The binder covers a largely helical surface of the tetracycline repressor protein class A from Actinomycetes, where small nonpolar side chains lie among charged ones, bordered by proline-rich loops. It is a nanobody of 121 residues, numbered sequentially rather than by an antibody scheme. Every structure and binding effect here is a computational prediction, and none has been measured.

Target sequence: MFTIVGVMSSPSTPHPAEGARAARGRPPRLDQGRTARAALDLLDEAGLDALTMRRLADAVGVQAGALYRHFATKQDLLTVMAERMLEGCSAPPPEGDWSERLTVLAHRMRAALLARRDGARVYAGTHSTGANTLGFAENLVGVLREAGFRDEDAARAVLAVVNFTVGHTLEEQAALQPGDSDAAGAGAAEAGPADPDRLRRAVAAQGFPHLTAALPVLTSTDFAAHFAFGLNLLVQGLRATDRNGPAGASEARP

Starting binder: QVQLQESGGGLVQAGGSLRLSCAASRSIDDFYYMNWYRQPPGMQRELVATIYNTGRIQYADSVKGRFTISRDRARNTVYLQMNSLKPEDTGVYYCNAFLVLSRPPSVYLYWGQGTQVTVSS

Computed backbone of the complex, before any changes:
């Protein structure tokens, strides 16, 4: 269900069918769940730039016009795909200390985006208000409010955590898809940041001593360590803010 | 506690093949993903291959077409089939597994002890 767009475009029942005779019924409607799964499979096979409504129609065995009855644009399809990628993220929030609960939820989101090729790009380009997306946001806000954070701080913290998670995962996935280089076969476009040798050369050519010192980390593929470090900065920043609940109480961790 | 045990490393001539195994002490369906990493001598550990809980697989460019990651759910084991080995594939190979628990809420990245692969020219 698309809430901002989905209230305006929720699936309706087919036109009334009067009898049990097959010749009188409508053609079967598309199963949005099956269609979204097929789109995610195509995303994994071909990437976001190659995902088209025509290729999806071929994959699910329908005419492209049938898809456009449900997804007026590729953006509408991507919104449904993003919603489906977050399936499971809205599962009941973990129990325990607020910082551990928040950490688990952020890692759930990162894992969901990583599980699909270009998954972070799909999510970042959409504004789903479906049950998976809003349920996940509700869990995040709830963890912080139950810990006694002020409503404004809880909301801003959720925005910070989600934006960090998406931004980190965008860069992680870009790093795993080498960009264009000066090597043969590259187009005229500038290479993306995924090429560590290009970054190393650019830093050396422009004489940036602080970036030179940071290059071993900036070119590392230890993405889990990068995510954990940044998430911990957010958690510690939140720990330093005022709360109404019990001060500083943390239970033992596993 | 999750334990990961790598095996299958050894000395092999360039052009040869090896199959690495990573046996887990719990169902591998519980992990969001499992990776193979390698650490060449004197270098940083680098990602080689990933298998996600969805079944999606991803490879580093340097090994595409030569290496294959797979899993055996019945044995709780992930494999790395390494063909057409080159001297630059020499290193310690590690598997890891990413587990997120809800009760108690915990995030774990488990590493195996590593298995040495040496490719002679």
């Amino acid at each position: 269900m698309f809430t901002i767009v989905g209230v305006m475009s929720s699936p309706s029942t087919p036109h009334p069918a009067e009898g049990a005779r097959a010749a009188r019924g409508r053609p079967p409607r598309l199963d949005q769940g099956r269609t979204a799964r097929a789109a995610l499979d195509l995303l994994d096979e071909a990437g976001l730039d190659a995902l088209t409504m025509r290729r999806l129609a071929d994959a699910v065995g329908v005419q492209a016009g049938a898809l456009y009855r449900h997804f007026a644009t590729k953006q509408d399809l991507l919104t449904v795909m993003a919603e489906r990628m977050l399936e499971g993220c809205s599962a009941p929030p973990p129990e325990g200390d607020w910082s551990e609960r928040l950490t688990v939820l952020a890692h759930r989101m990162r894992a969901a985006l990583l599980a699909r090729r270009d998954g972070a790009r799909v999510y970042a380009g959409t504004h789903s208000t479906g049950a998976n997306t809003l349920g996940f946001a509700e869990n995040l806000v709830g963890v912080l409010r139950e810990a006694g954070f002020r409503d404004e701080d809880a909301a801003r913290a959720v925005l910070a955590v989600v934006n960090f998670t998406v931004g980190h995962t965008l860069e992680e996935q870009a790093a795993l898809q080498p960009g264009d280089s000066d090597a043969a076969g590259a187009g005229a476009a500038e290479a993306g940041p995924a090429d560590p040798d290009r970054l190393r050369r650019a830093v050396a050519a422009q004489g940036f001593p602080h970036l030179t010192a940071a290059l071993p980390v900036l070119t590392s593929t230890d993405f889990a360590a990068h995510f954990a470090f940044g998430l911990n900065l957010l958690v510690q920043g939140l720990r330093a803010t005022d709360r109404n609940g019990p001060a500083g109480a943390s239970e033992a961790r596993p | 506690q999750v334990q990961l045990q790598e095996s299958g490393g050894g000395l092999v001539q360039a052009g040869g093949s090896l199959r690495l195994s990573c046996a887990a002490s719990r169902s591998i369906d519980d992990f969001y993903y499992m990776n193979w990493y390698r650490q060449p001598p004197g270098m940083q550990r680098e990602l080689v291959a990933t298998i996600y809980n969805t079944g999606r697989i991803q490879y580093a460019d340097s090994v595409k077409g030569r290496f294959t990651i797979s899993r055996d759910r019945a044995r709780n084991t992930v494999y790395l089939q390494m063909n057409s080995l080159k001297p630059e594939d020499t290193g310690v190979y590690y598997c890891n597994a990413f587990l997120v628990l809800s009760r108690p809420p915990s995030v774990y990245l488990y590493w195996g002890q590593g298995t040495q692969v040496t490719v002679s020219s």

Each design mutates the working design, the best binder so far, which is initially the starting sequence.

Q: The binder's F98, in CDR3, packs against the target's H107. Does F98L reduce predicted affinity?

A: Yes, predicted affinity decreases, so F98 stays. The variant has no reliable pose. Leucine is still hydrophobic, but may lack the flat face that suits a histidine ring.

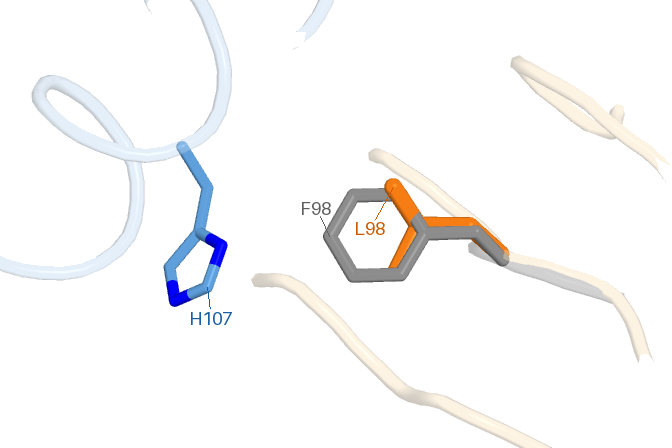
F98L near the target's H107, with the old side chain gray, the new one orange and target residues blue. The close-ups each come from a single predicted structure, whose polar contacts are dashed; the description keeps to bonds found in a majority of the models.

Q: The binder's V107, in CDR3, touches the target's V104 and H107. Claim: V107Y makes a better binder. Agree or disagree?

A: Disagree; it is predicted to bind worse and is dropped. Its placement is uncertain, but tyrosine is plausibly too large for valine's place against the helix.

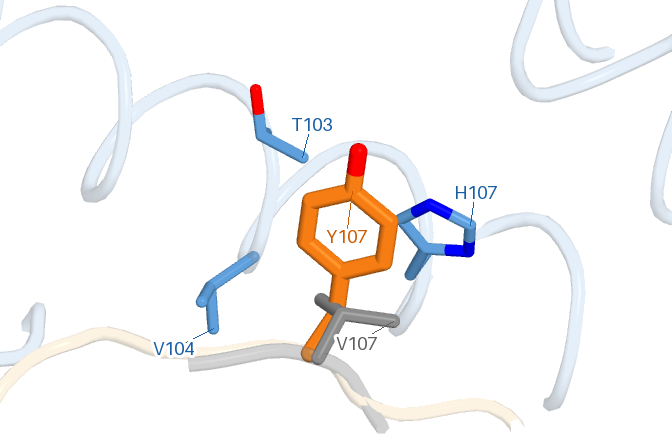
V107Y beside the target's T103, V104 and H107.

Q: In CDR1, the binder's Y33 hydrogen-bonds to the target's R110. Is Y33V a gain-of-affinity mutation?

A: No, it reduces computed affinity, and Y33 remains. No dependable pose emerges. Valine has neither tyrosine's reach nor its hydroxyl, so losing that bond is a likely cause.

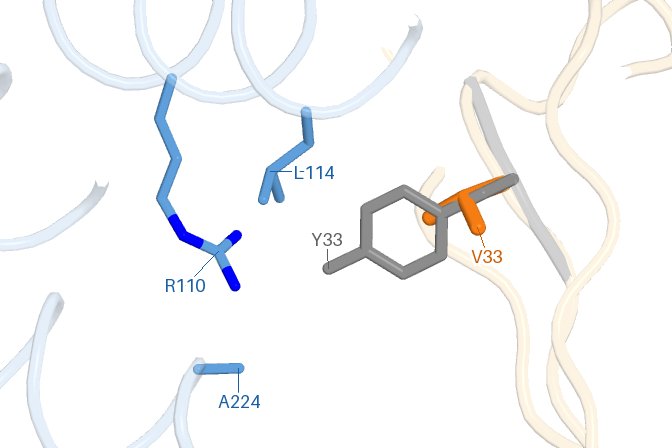
Y33V with the target's R110, L114 and A224.

Q: The binder's R56, in CDR2, lies against the target's R116 and R117. How does R56D look for binding?

A: Poor; modelled binding deteriorates, and R56 is retained. The variant cannot be placed with confidence. An acid might seem ideal beside arginines, but short aspartate probably cannot reproduce the long side chain's packing, and the target's acidic D44 is also nearby.

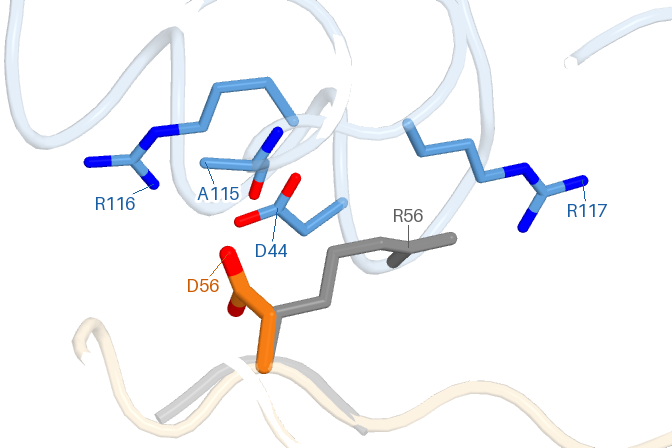
R56D among the target's D44, A115, R116 and R117.

Q: The binder's S106, in CDR3, only grazes the target's V104. True or false: S106T strengthens binding.

A: False; predicted binding gets weaker, so serine stays. The pose is unresolved, and so slight an original contact does not explain the loss.

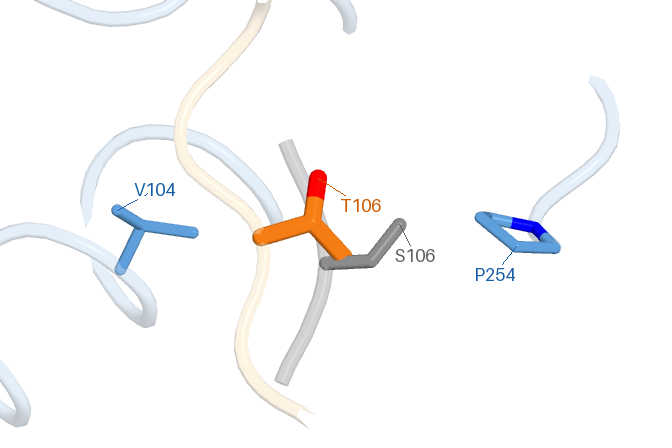
S106T with the target's V104 and P254.

Q: The binder's Y52, in CDR2, rests on the target's L114 and A115. Should Y52I be considered a downgrade from the working design?

A: No, the prediction is essentially a lateral move, and the working design is unchanged. The binder adopts a different pose, with I52 against the target's L176. The tie therefore does not show that isoleucine can do tyrosine's job at the original spot.

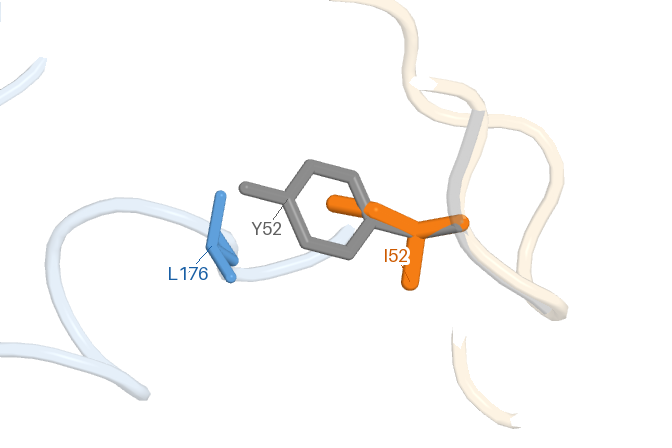
Y52I near the target's L176.

Q: Does Y52W, at that same contact with the target's L114 and A115, reduce affinity?

A: Yes, computed affinity decreases, and Y52 is kept. No trustworthy pose is found. Since isoleucine shifts the pose and tryptophan leaves it uncertain, the original arrangement may depend on tyrosine's size and shape.

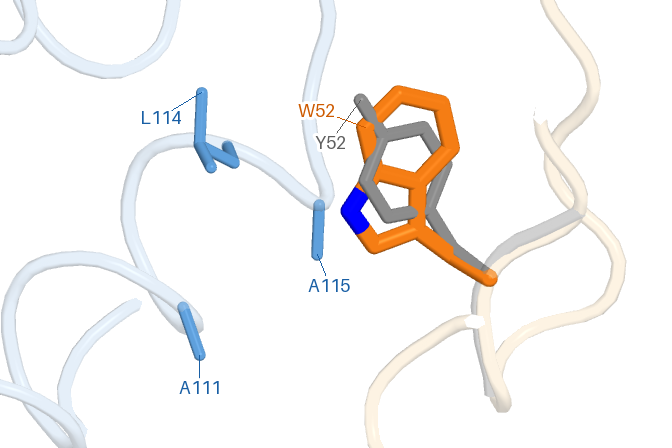
Y52W beside the target's A111, L114 and A115.

Q: The binder's Y32, in CDR1, packs against the target's A111. Claim: Y32W improves on the working design. Agree or disagree?

A: Disagree; it is expected to bind worse and is set aside. The model settles on no clear pose. Tyrosine may fit over the small alanine in a way that the broader indole cannot.

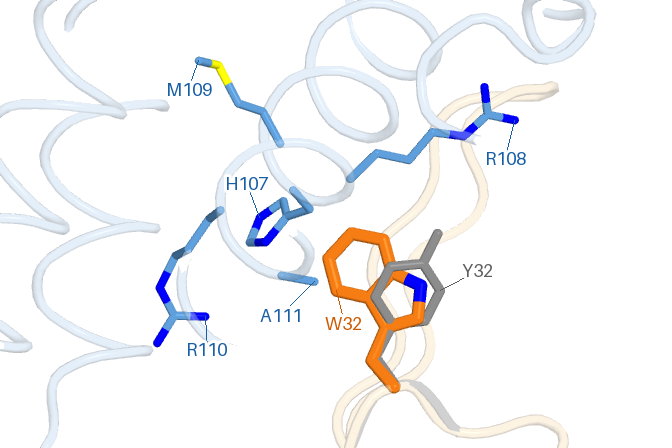
Y32W along the target's helix from H107 to A111.

Q: The binder's V100, in CDR3, makes only glancing contact with the target's R108. Is V100I a gain-of-affinity mutation?

A: Yes, predicted affinity improves greatly, and V100I enters the working design. I100 packs against the target's V104, H107 and R108. The extra carbon probably fills space along the helix that valine leaves open, while preserving the branched, hydrophobic character.

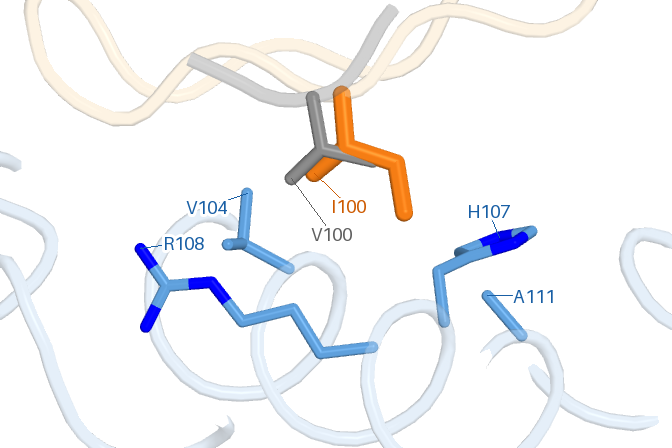
V100I against the target's V104, H107, R108 and A111.

Q: With I100 now present, how does F98L look, replacing the binder's ring that contacts the target's H107?

A: Very poor; modelled binding deteriorates sharply, and F98 stays. Again the pose is unreliable. Although I100 also touches H107, it apparently cannot stand in for the aromatic ring.

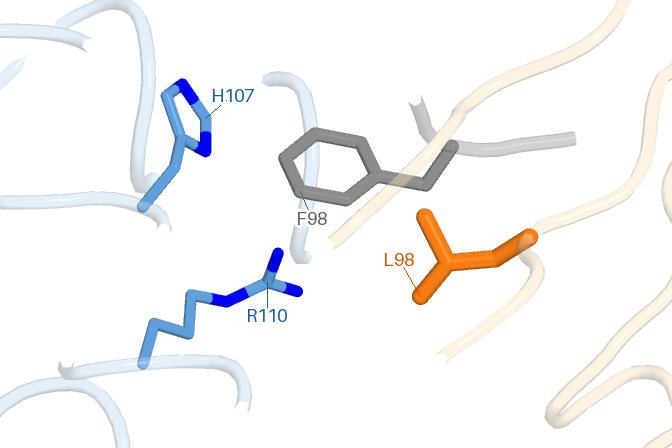
F98L near the target's H107 and R110.

Q: The binder's R103, in CDR3, packs against the target's loop residue E95 and forms a salt bridge with it. True or false: R103W strengthens binding.

A: False; predicted binding gets much weaker, and the mutation is discarded. There is no convincing pose. Tryptophan removes the charge and adds a wide, rigid ring, and that bulk may be hard to accommodate beside the loop.

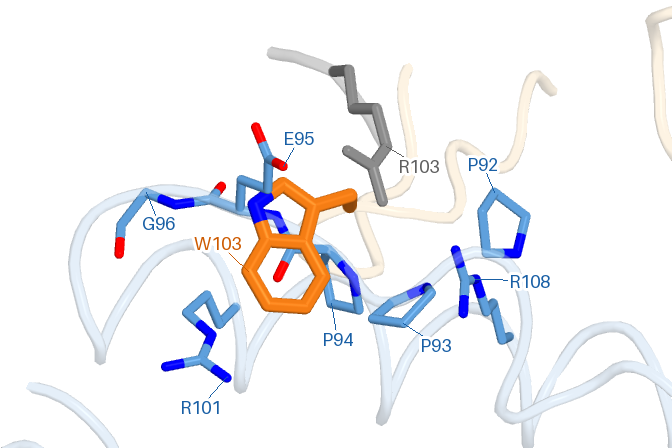
R103W by the target's P92 to G96 loop, R101 and R108.

Q: Should R103M, which also replaces the arginine paired with the target's E95, be considered a downgrade?

A: No, it is a predicted upgrade and joins the working design. M103 has no persistent target contact, while the binder's Q58 gains a hydrogen bond to the backbone of the target's L176. The salt bridge thus seems dispensable, which points to shape as tryptophan's problem. Flexible methionine may let the binder settle differently, though its own contacts do not explain the gain.

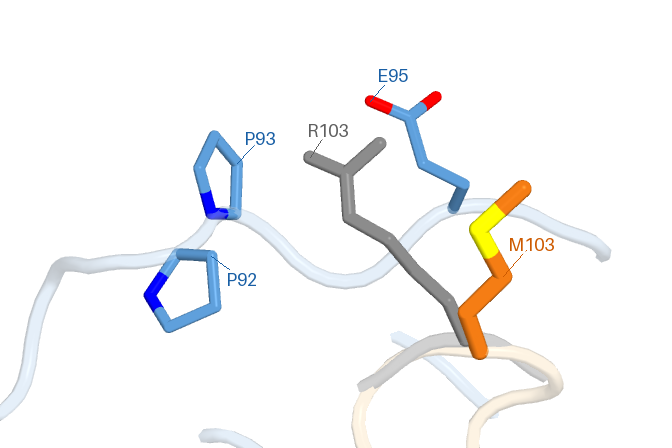
R103M near the target's P92, P93 and E95.

Q: Does Y32R, replacing the binder's tyrosine over the target's A111, reduce affinity?

A: Yes, computed affinity falls steeply, so Y32 remains. The variant's position is uncertain. Arginine brings a positive charge to a nonpolar contact near the target's R108. Together with Y32W, this suggests a preference for a neutral ring of tyrosine's size.

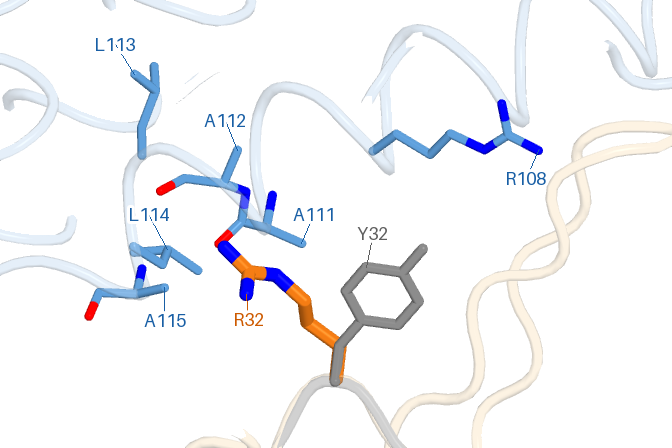
Y32R beside the target's R108, A111, L114 and A115.

Q: In the working design, the binder's P105, in CDR3, touches the target's E95, G96 and E100. Claim: P105A makes a better binder. Agree or disagree?

A: Agree, it is predicted to bind better and is carried forward. A105 packs against the target's P94, E100, R101 and V104, and forms a backbone-to-backbone hydrogen bond with E95. The binder's S102 also gains contact with the target's P92, and M103 with E95. Unlike proline, alanine has a backbone NH to donate, and its small size probably lets the loops nestle together.

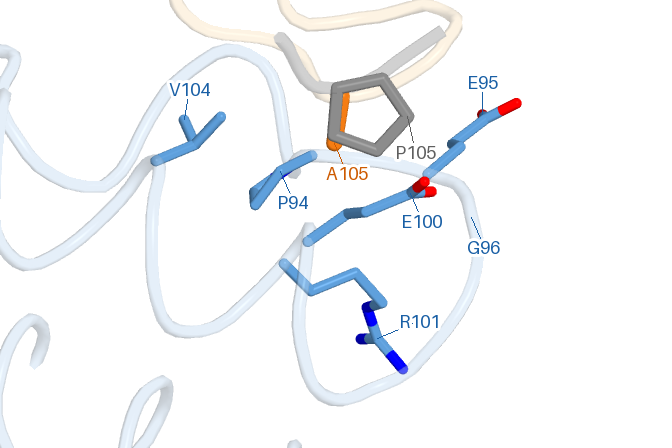
P105A among the target's P94, E95, G96, E100, R101 and V104.

Q: The binder's S102, in CDR3, touches the target's P92, hydrogen-bonds to R108 and pairs its backbone with that of E95. Is S102D a gain-of-affinity mutation?

A: No, it greatly reduces predicted affinity, and S102 is kept. No firm pose results. Aspartate could in principle pair with R108, but a larger, charged group may not fit so close to the target's loop.

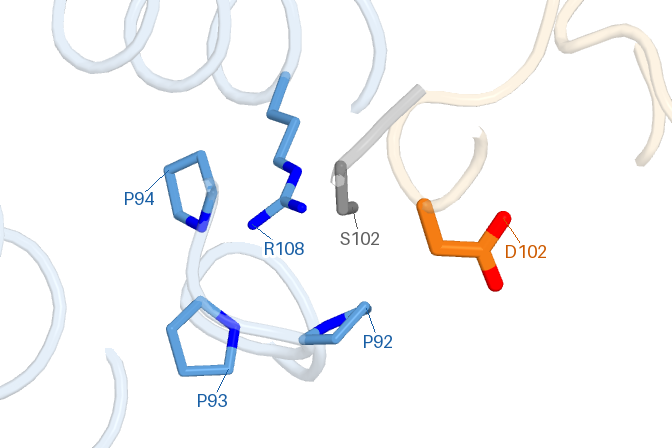
S102D near the target's P92, P93, P94 and R108.

Q: How does S102R look, replacing the same serine beside the target's P92, E95 and R108?

A: Very poor; expected binding is far weaker, and serine stays. This pose is also in doubt. Because both charges fare badly, the site probably calls for a small, neutral side chain that leaves the backbone pairing undisturbed.

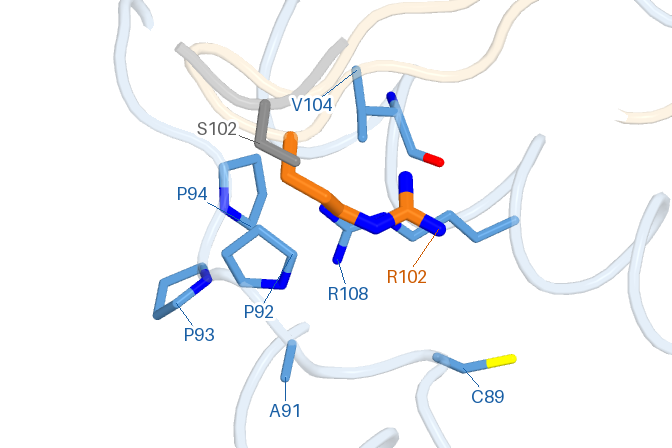
S102R with the target's P92, P93, P94, V104 and R108.

The best design overall carries V100I, R103M and P105A. It is predicted to bind far better than the starting binder, and its modelled interface is confident.

Final binder: QVQLQESGGGLVQAGGSLRLSCAASRSIDDFYYMNWYRQPPGMQRELVATIYNTGRIQYADSVKGRFTISRDRARNTVYLQMNSLKPEDTGVYYCNAFLILSMPASVYLYWGQGTQVTVSS

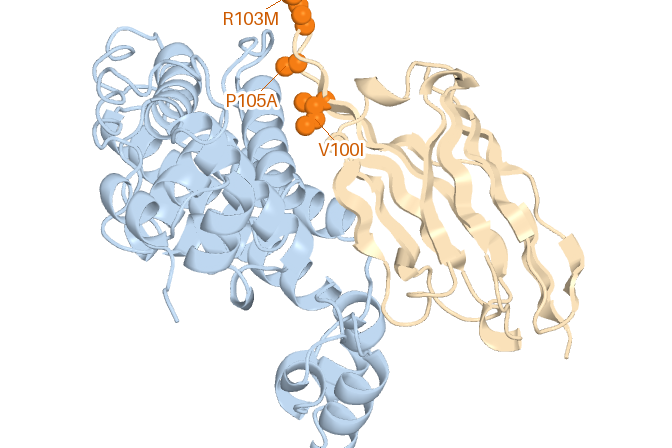
The final complex, with the target pale blue, the binder pale orange and the side chains that differ from the start as orange spheres.

On the target's helix from V104 to A115, the predictions favor closely fitted side chains: isoleucine at binder position 100, phenylalanine at 98 and valine at 107, with tyrosines at 32, 33 and 52 meeting A111, R110 and L114 respectively. Beside the target's P92 to E95 loop, they favor serine at binder position 102 and alanine at 105, both making backbone hydrogen bonds, and flexible methionine at 103.

Arginine is preferred to aspartate at binder position 56, where it finally touches the target's D44, R116 and R117 and bonds to the backbone of L114. The binder's Y37, Q44, L47 and Q58 add hydrogen bonds to the target's T221, T219 and L176, although no mutation tests them.

The predictions argue against oversized rings at binder positions 32, 52, 103 and 107, against trading away the aromatics at 33 and 98, and against threonine at 106. They also discourage adding charge at 32 or 102, even when an opposite charge lies nearby on the target.